# Fitting a helical minibinder to a VOC family protein

The surface in question belonged to a VOC family protein from Actinomycetes, and it combined a helix, a stretch of strands and several loops. It offered greasy side chains, scattered charges and backbone groups available for hydrogen bonding. The binder was a 66-residue minibinder with two main helices.

Target sequence: MTVERINHVVLWVSDVNRSADFYCSVLGLSVIERHGDEKAFLRSPVSPNHHDLGLFRAARAEGAVPGAPGMYHTAWQCDALTDLVGIRERLIAADAFLGGTDHGATKSLYAKDPDGLEFEVMWLTPKETWVEGRQPLGPLDLEGELRRADNGCGDGAR

Starting binder: SEIERIKRLLAELHEKWERARQRLLDLQLSGKTNTPEYREAKREYEEAMREEQRAWKEYLRLKQAQ

Predicted starting complex, target first:
């Protein structure tokens, strides 16, 4: 008896409509249900779930504090490496982008939402390309990764 | 070129941000959050973050002009 996967996340946010607009803009989610200014439910257009993200209005205006007990960040997976290009541009335009990291098995963008809650947008390289025991950490060269994928020298991005 | 200059600047700013972030995290994990050292580290972290964000916006504008 076990769970299959994480189904959705719910965040306390200071302004539900602002956060809904943000996540729709940078991640391409859609609002599927809204309860005034108190709650919103969002879904990726390719998700089989009823909703992937809930946004509930917080009772207090506290923002995220690095290092305190709580949720560190969420991670959102893209199907293709090329999806990260457009997402990075939208994150930069929103003053939300914190940089990209090449973890080897994952190519990751890091960002903060309007309340300072950190999140990651990533692409998972094909499992056959993973190197066991490897823990590389370096800046993400997204253009270089795309060029390597086109030449067949790197990971199998589409 | 202007793009190569901004790319070198971004690499430098990201290293500065990473060092500031790590210093801030170390102080938090050691419980030294009620200290002048922590407040200085927090200010440096926030300044490094804003500096890098402005540079990313410049990079995007230059890329869009190509």
């Amino acid at each position: 008896m076990t769970v299959e996967r994480i189904n959705h996340v719910v965040l306390w946010v200071s302004d539900v409509n602002r956060s809904a607009d943000f996540y729709c803009s940078v991640l391409g989610l859609s609002v599927i249900e809204r309860h005034g200014d108190e709650k919103a439910f969002l879904r990726s257009p390719v998700s089989p779930n009823h909703h992937d993200l809930g946004l509930f209005r917080a009772a207090r205006a506290e923002g995220a504090v690095p290092g305190a007990p709580g949720m560190y960040h969420t991670a959102w997976q893209c199907d293709a490496l090329t999806d990260l290009v457009g997402i990075r541009e939208r994150l930069i335009a929103a003053d939300a982008f914190l940089g990209g990291t090449d973890h080897g098995a994952t190519k990751s963008l890091y960002a903060k939402d309007p309340d300072g809650l950190e999140f990651e947008v990533m692409w998972l390289t094909p499992k056959e390309t993973w190197v066991e025991g490897r823990q590389p950490l370096g800046p993400l060269d997204l253009e270089g990764e795309l060029r390597r994928a086109d030449n067949g020298c790197g990971d199998g991005a589409r | 070129s202007e793009i190569e200059r901004i790319k070198r600047l971004l690499a430098e700013l990201h290293e500065k941000w990473e060092r500031a972030r790590q210093r801030l995290l170390d102080l938090q994990l050691s419980g030294k959050t009620n200290t002048p050292e922590y407040r200085e580290a927090k200010r440096e972290y926030e300044e490094a973050m804003r500096e890098e964000q402005r540079a990313w916006k410049e990079y995007l504008r230059l890329k869009q002009a190509q």

Every structure and binding verdict here was computed, and none was tested in an experiment. A script chose the swaps, and each candidate was compared with the template, meaning the best design up to that point. The first template was the starting binder, which could not be placed on the target with confidence.

## The binder's helical faces

The first candidate, Gln53Arg, was expected to bind less tightly than the template. This swap on the binder's second helix replaced a neutral amide with a longer, positive side chain. Neither version had a dependable position on the target, so contacts could not explain the loss.

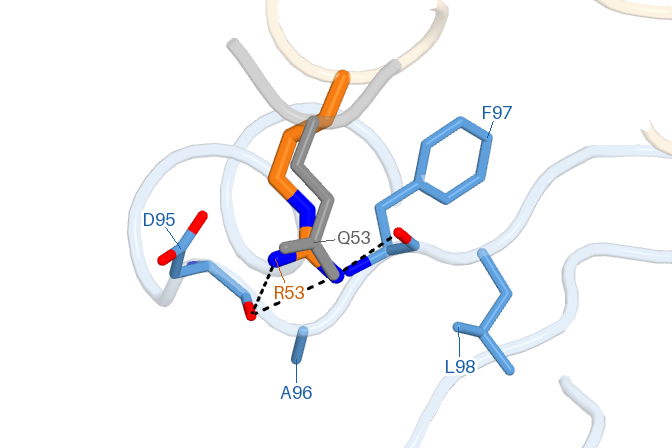
Gln53Arg near target Asp95, Phe97 and Leu98, with the old side chain in gray, the new one in orange and target residues in blue. Here and below, any dashes link polar atoms that lie close in one sampled model; some don't hold up in repeat predictions, and the text doesn't count them.

Lys57Ala was flagged for a possible loss of predicted affinity. Alanine suits a helix, but the swap removed a charge and most of a side chain from the second helix. The binder's placement remained uncertain.

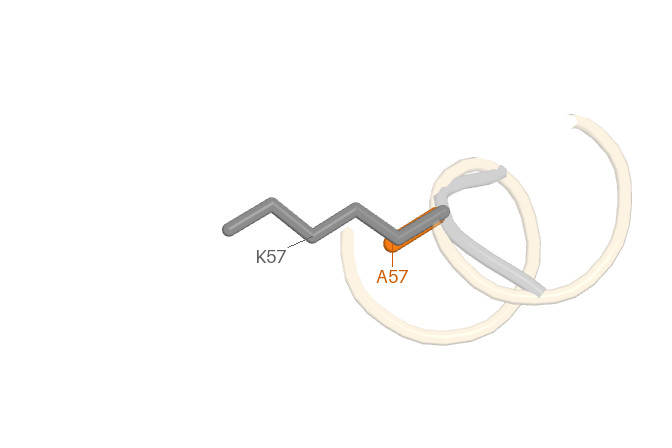
Lys57Ala, with the old binder overlaid on the new pose and no target residue close enough to draw.

Computationally, the binder carrying Gln28Arg and Gln53Met compared unfavorably with the template. The first helix gained a charge and the second a flexible, greasy side chain. No reliable complex emerged, and neither swap could be blamed individually.

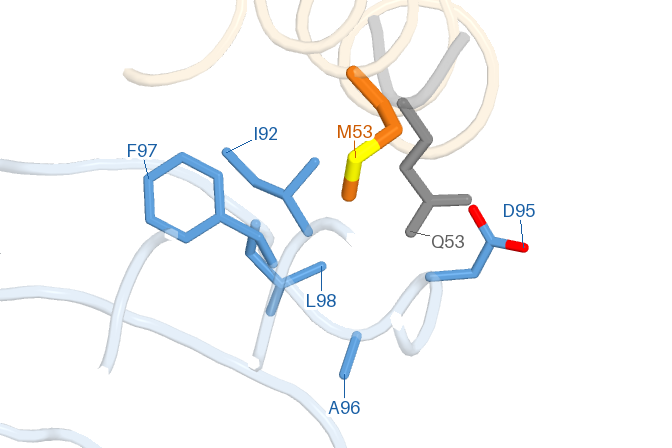
Gln53Met near target Ile92, Asp95, Phe97 and Leu98.

With Arg21Trp and Leu60Tyr, the binder appeared to bind less tightly in the model. Each helix received an aromatic ring. Such rings can bury a lot of surface, but this pair did not settle the binder against the target.

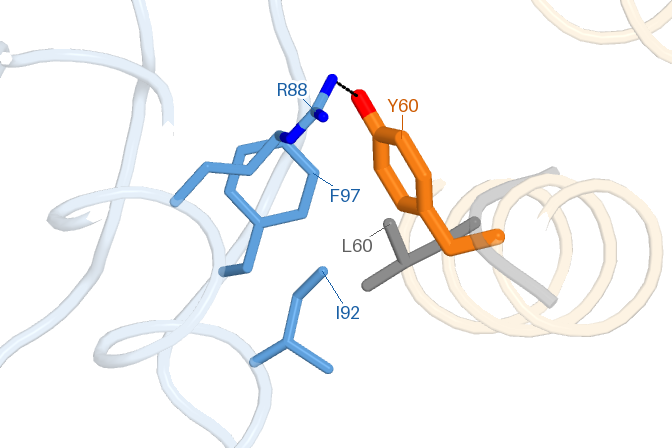
Leu60Tyr near target Arg88, Ile92 and Phe97, with the old binder overlaid on the new pose.

The binder with Lys57Val was predicted to underperform the template, again with no trustworthy placement. Like alanine, valine removed the positive charge, a hint that the lysine was worth keeping.

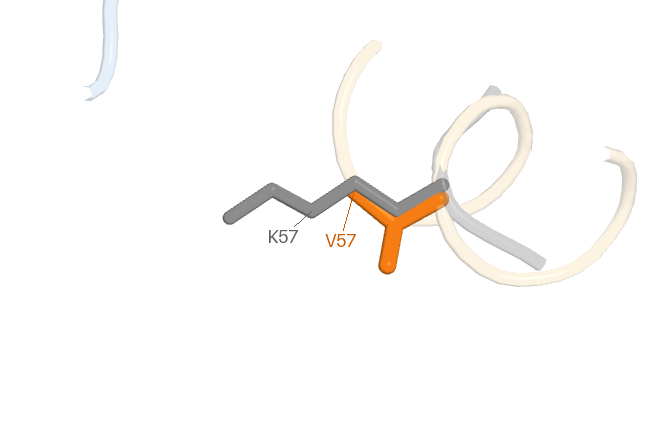
Lys57Val, with the old binder overlaid on the new pose and no target residue within drawing range.

The Met49Phe and Gln53Lys variant was expected to bind more weakly. It put a rigid ring and a positive charge one turn apart on the second helix. Its docking was too uncertain to show which mattered.

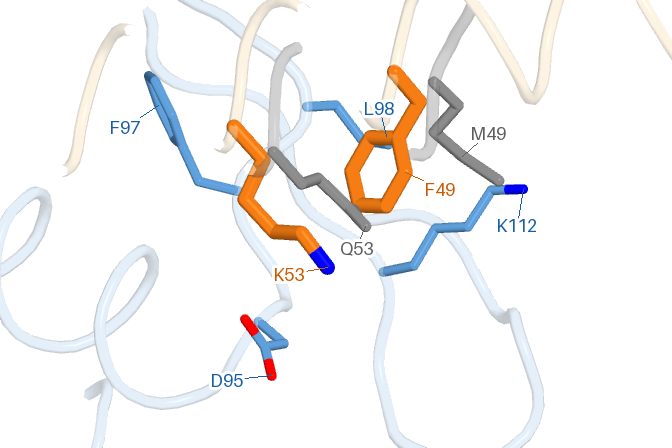
Met49Phe and Gln53Lys near target Asp95, Phe97, Leu98 and Lys112.

## Around binder positions 21 and 56

Arg21Ile with Trp56Asn drew a flag for possibly lower predicted affinity. The first helix lost a charge, while the second traded a broad ring for a small polar group. There were still no reliable contacts to interpret.

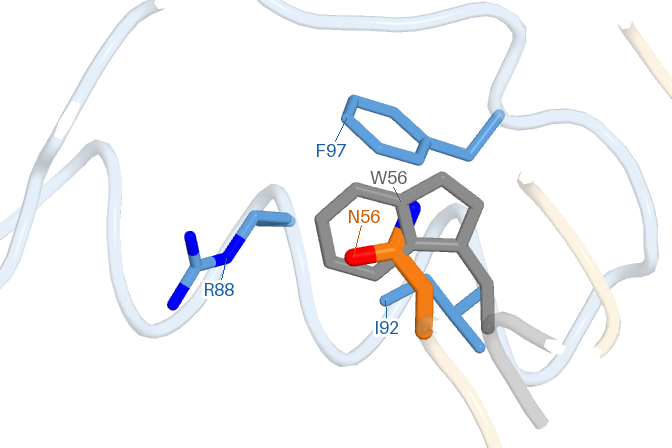
Trp56Asn near target Arg88, Ile92 and Phe97.

In the calculations, the binder carrying Arg21Phe and Met49Lys bound less well than the template. The pair made one position greasy and the other charged, and left the binding geometry unresolved.

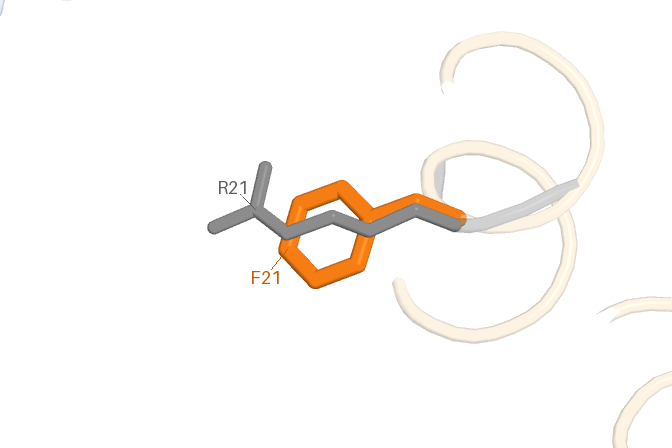
Arg21Phe, with the old binder overlaid on the new pose and no target residue near enough to show.

With Arg21Val alone, modelled binding looked weaker too. Although the pose stayed doubtful, this candidate isolated position 21. Every hydrophobic replacement there had been part of a losing design, which suggested some value in arginine's charge.

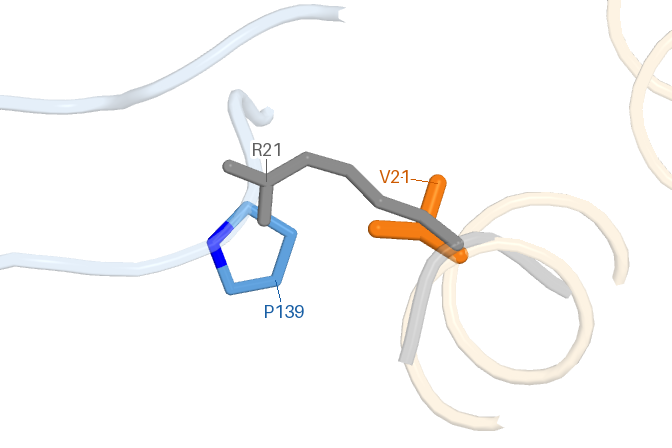
Arg21Val near target Pro139, with the old binder overlaid on the new pose.

The binder with Met49Asp and Leu60Ile fell short of the template in the prediction. Both new residues are generally less comfortable in a helix than the ones they replaced. That may have contributed, but no credible interface was available to check.

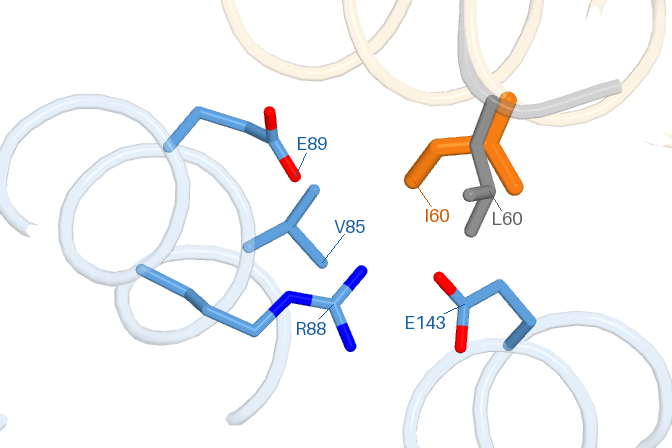
Leu60Ile near target Val85, Arg88, Glu89 and Glu143, with the old binder overlaid on the new pose.

The Trp56Ile variant was expected to hold the target less tightly. Isoleucine kept the position hydrophobic but gave up tryptophan's large, flat face. The binder again found no convincing seat.

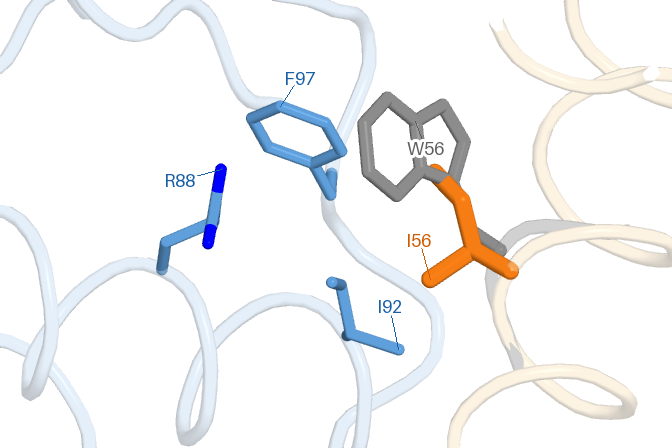
Trp56Ile near target Arg88, Ile92 and Phe97.

Trp56Val also raised the possibility of a drop in computed affinity. Its placement was no more certain, but together with isoleucine it suggested that greasiness alone could not replace the ring. The starting binder remained the template.

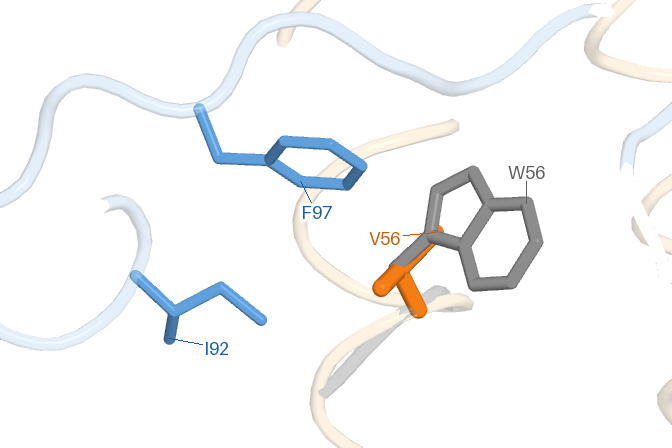
Trp56Val near target Ile92 and Phe97, with the old binder overlaid on the new pose.

## Along the first helix

Computationally, the binder carrying Gln28Leu bound comparably to the template. Exchanging an amide for a hydrophobic side chain on the first helix left the docking just as uncertain, and the swap was not kept.

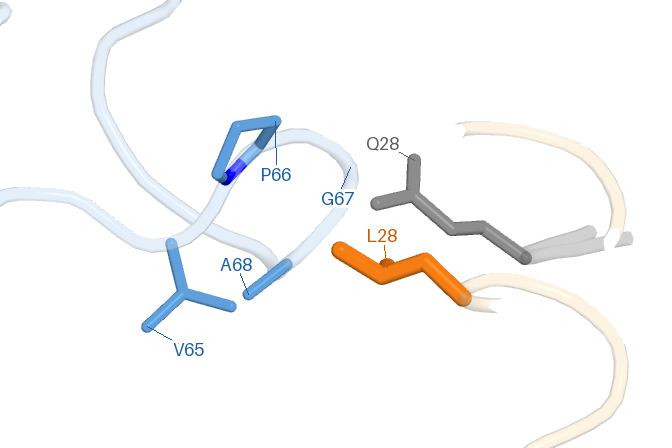
Gln28Leu near target Val65, Pro66, Gly67 and Ala68.

With His14Asn, the binder was predicted to bind far more tightly, and this candidate became the template. The histidine version had lacked a reliable pose, but now there was a defined interface. Binder Asn14 hydrogen-bonded to the backbone of target Gly100, in a strand, and Leu140, in a loop, while resting against Pro139.

Asparagine's compact amide can both donate and accept hydrogen bonds. It probably fitted between these two pieces of backbone in a way the bulkier histidine ring could not, fixing the helix in place. As the only swap in this candidate, it could take the credit.

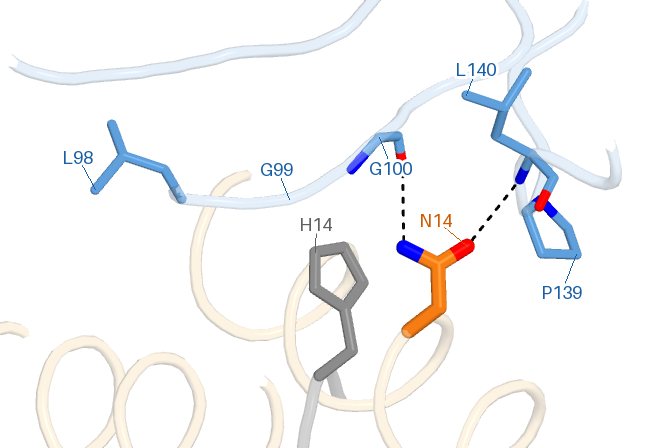
His14Asn among target Leu98, Gly99, Gly100, Pro139 and Leu140.

The binder with Glu18Val and Leu60Tyr was predicted to outbind the Asn14 template, and both swaps were carried forward. Binder Glu18 had touched and hydrogen-bonded to target Thr101, whereas Val18 lay against loop residues Leu137 and Gly138. On the second helix, Tyr60 met target Glu89 and Ile92, as the leucine had. Elsewhere, binder Trp17 picked up contact with Thr101, and binder Gln22 with Leu137.

A small hydrophobic residue plausibly suited that nonpolar stretch of loop better than a carboxylate did, even at the cost of a hydrogen bond. The gain belonged to the pair, however. Tyr60 might have contributed as well, although it had earlier been part of a losing candidate with Arg21Trp.

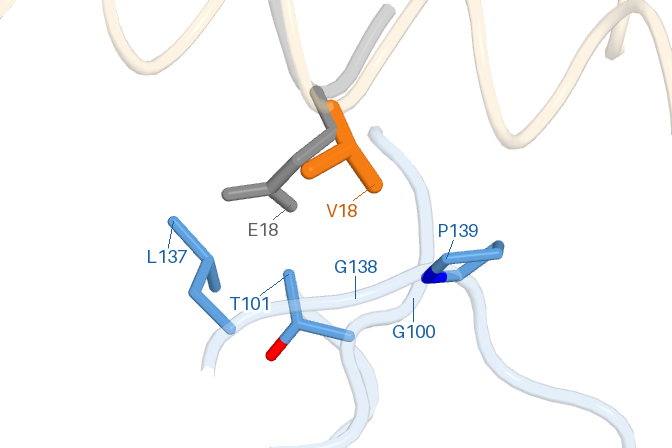
Glu18Val beside target Thr101, Leu137, Gly138 and Pro139.

The Ala11Asn variant was expected to bind about as well as the template, and it was not adopted. Binder Ala11 had made no consistent contact, and Asn11 only grazed target Pro139, while binder Trp17 lost its contact with Thr101. Unlike Asn14, this asparagine found no hydrogen-bonding partner on the target, which probably explained why it added nothing.

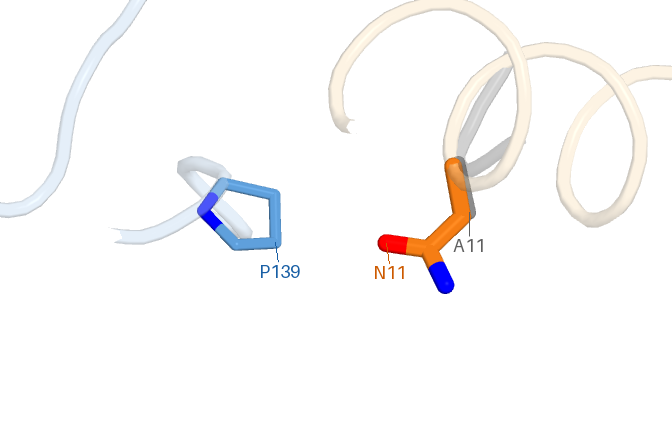
Ala11Asn beside target Pro139.

## The flanks of the interface

Leu25Lys with Trp56Leu was flagged for a large loss of predicted affinity, so the template stayed. Binder position 25 merely brushed target Tyr72, whether leucine or lysine. Binder Trp56 had lain across target Arg88, Ile92 and Phe97, but Leu56 reached only the latter two. A new hydrogen bond from binder Tyr60 to Arg88 did not rescue the design.

Tryptophan's ring can cover hydrophobic residues and an arginine side chain at once, so losing it was a likely cause. A cost from the new charge at position 25 could not be ruled out.

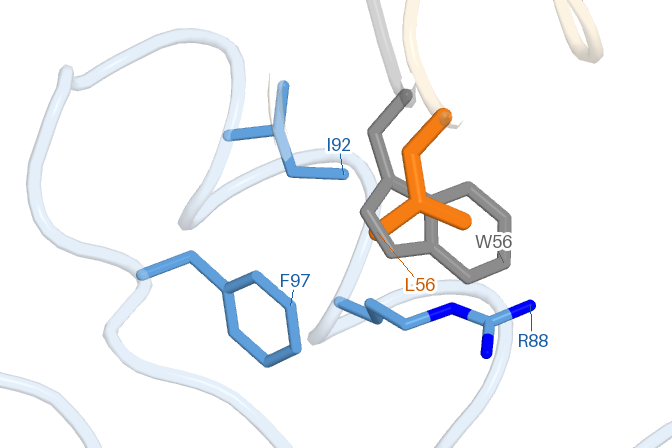
Trp56Leu against target Arg88, Ile92 and Phe97.

Computationally, the binder carrying Lys7Leu was on a par with the template, which was retained. Binder Lys7 had no lasting contact with the target, while Leu7 leaned on target Glu143. A greasy side chain probably had little to gain from a charged neighbor at the rim.

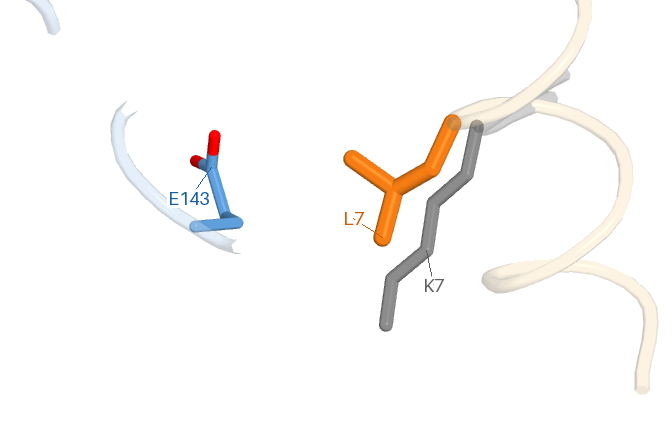
Lys7Leu beside target Glu143.

With Gln53Arg and Trp56Leu, the binder appeared to bind less tightly in the model, and both swaps were dropped. Binder Arg53 kept the glutamine's hydrogen bond to the backbone of target Phe97 and added packing and a salt bridge with Asp95. Leu56 this time touched Arg88, Ile92 and Phe97, just as the tryptophan had. New hydrogen bonds also linked binder Arg21 to target Tyr72, binder Tyr59 to target Glu143, and binder Tyr60 to target Arg88.

These contacts did not explain the loss. Leucine may have covered the same residues less fully, which would fit the other results at position 56. Gln53Arg had also lost on its own in the starting binder, so either swap could have been responsible.

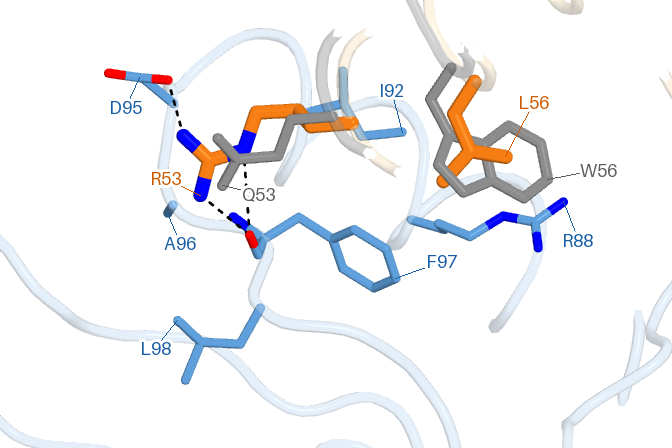
Trp56Leu and Gln53Arg beside target Arg88, Ile92, Asp95 and Phe97.

## The whole interface

The best design carried His14Asn, Glu18Val and Leu60Tyr. It had a confidently modelled interface and was predicted to bind far better than the starting binder.

Final binder: SEIERIKRLLAELNEKWVRARQRLLDLQLSGKTNTPEYREAKREYEEAMREEQRAWKEYYRLKQAQ

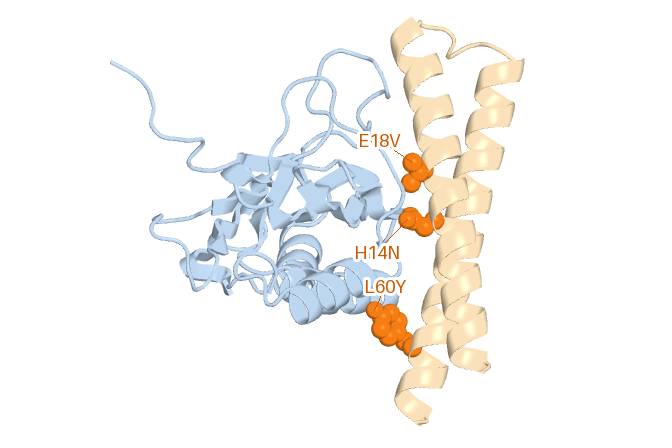
The final complex, with the target in pale blue, the binder in pale orange and the side chains that differ from the start as orange spheres.

On the binder's first helix, the predictions favored above all an asparagine at position 14, bridging the backbone of target Gly100 and Leu140. Binder Trp17, which was never varied, spread over target Leu98 through Thr101 and Tyr110, and hydrogen-bonded to the Leu98 backbone. Binder Glu15, Val18 and Gln22 lined the target loop from Leu137 to Pro139, with the small hydrophobic residue at 18 favored in combination with Tyr60. Binder Arg21 rested on target Tyr110 and formed a salt bridge with Glu118.

On the second helix, the predictions favored a broad aromatic at position 56 to cover target Arg88, Ile92 and Phe97, with binder Tyr60 alongside on Glu89 and Ile92. Binder Met49 supplied hydrophobic contact with target Leu98, Gln53 an amide for the Phe97 backbone, and Lys57 a positive charge for Asp95.

The predictions argued against shrinking binder Trp56, removing the charge at 21 or 57, or replacing Gln53, though much of that evidence came from paired swaps or uncertain poses. Extra contacts at positions 7 and 11 brought no computed benefit. What the models rewarded most on this target was a compact polar side chain placed where the backbone could pair with it.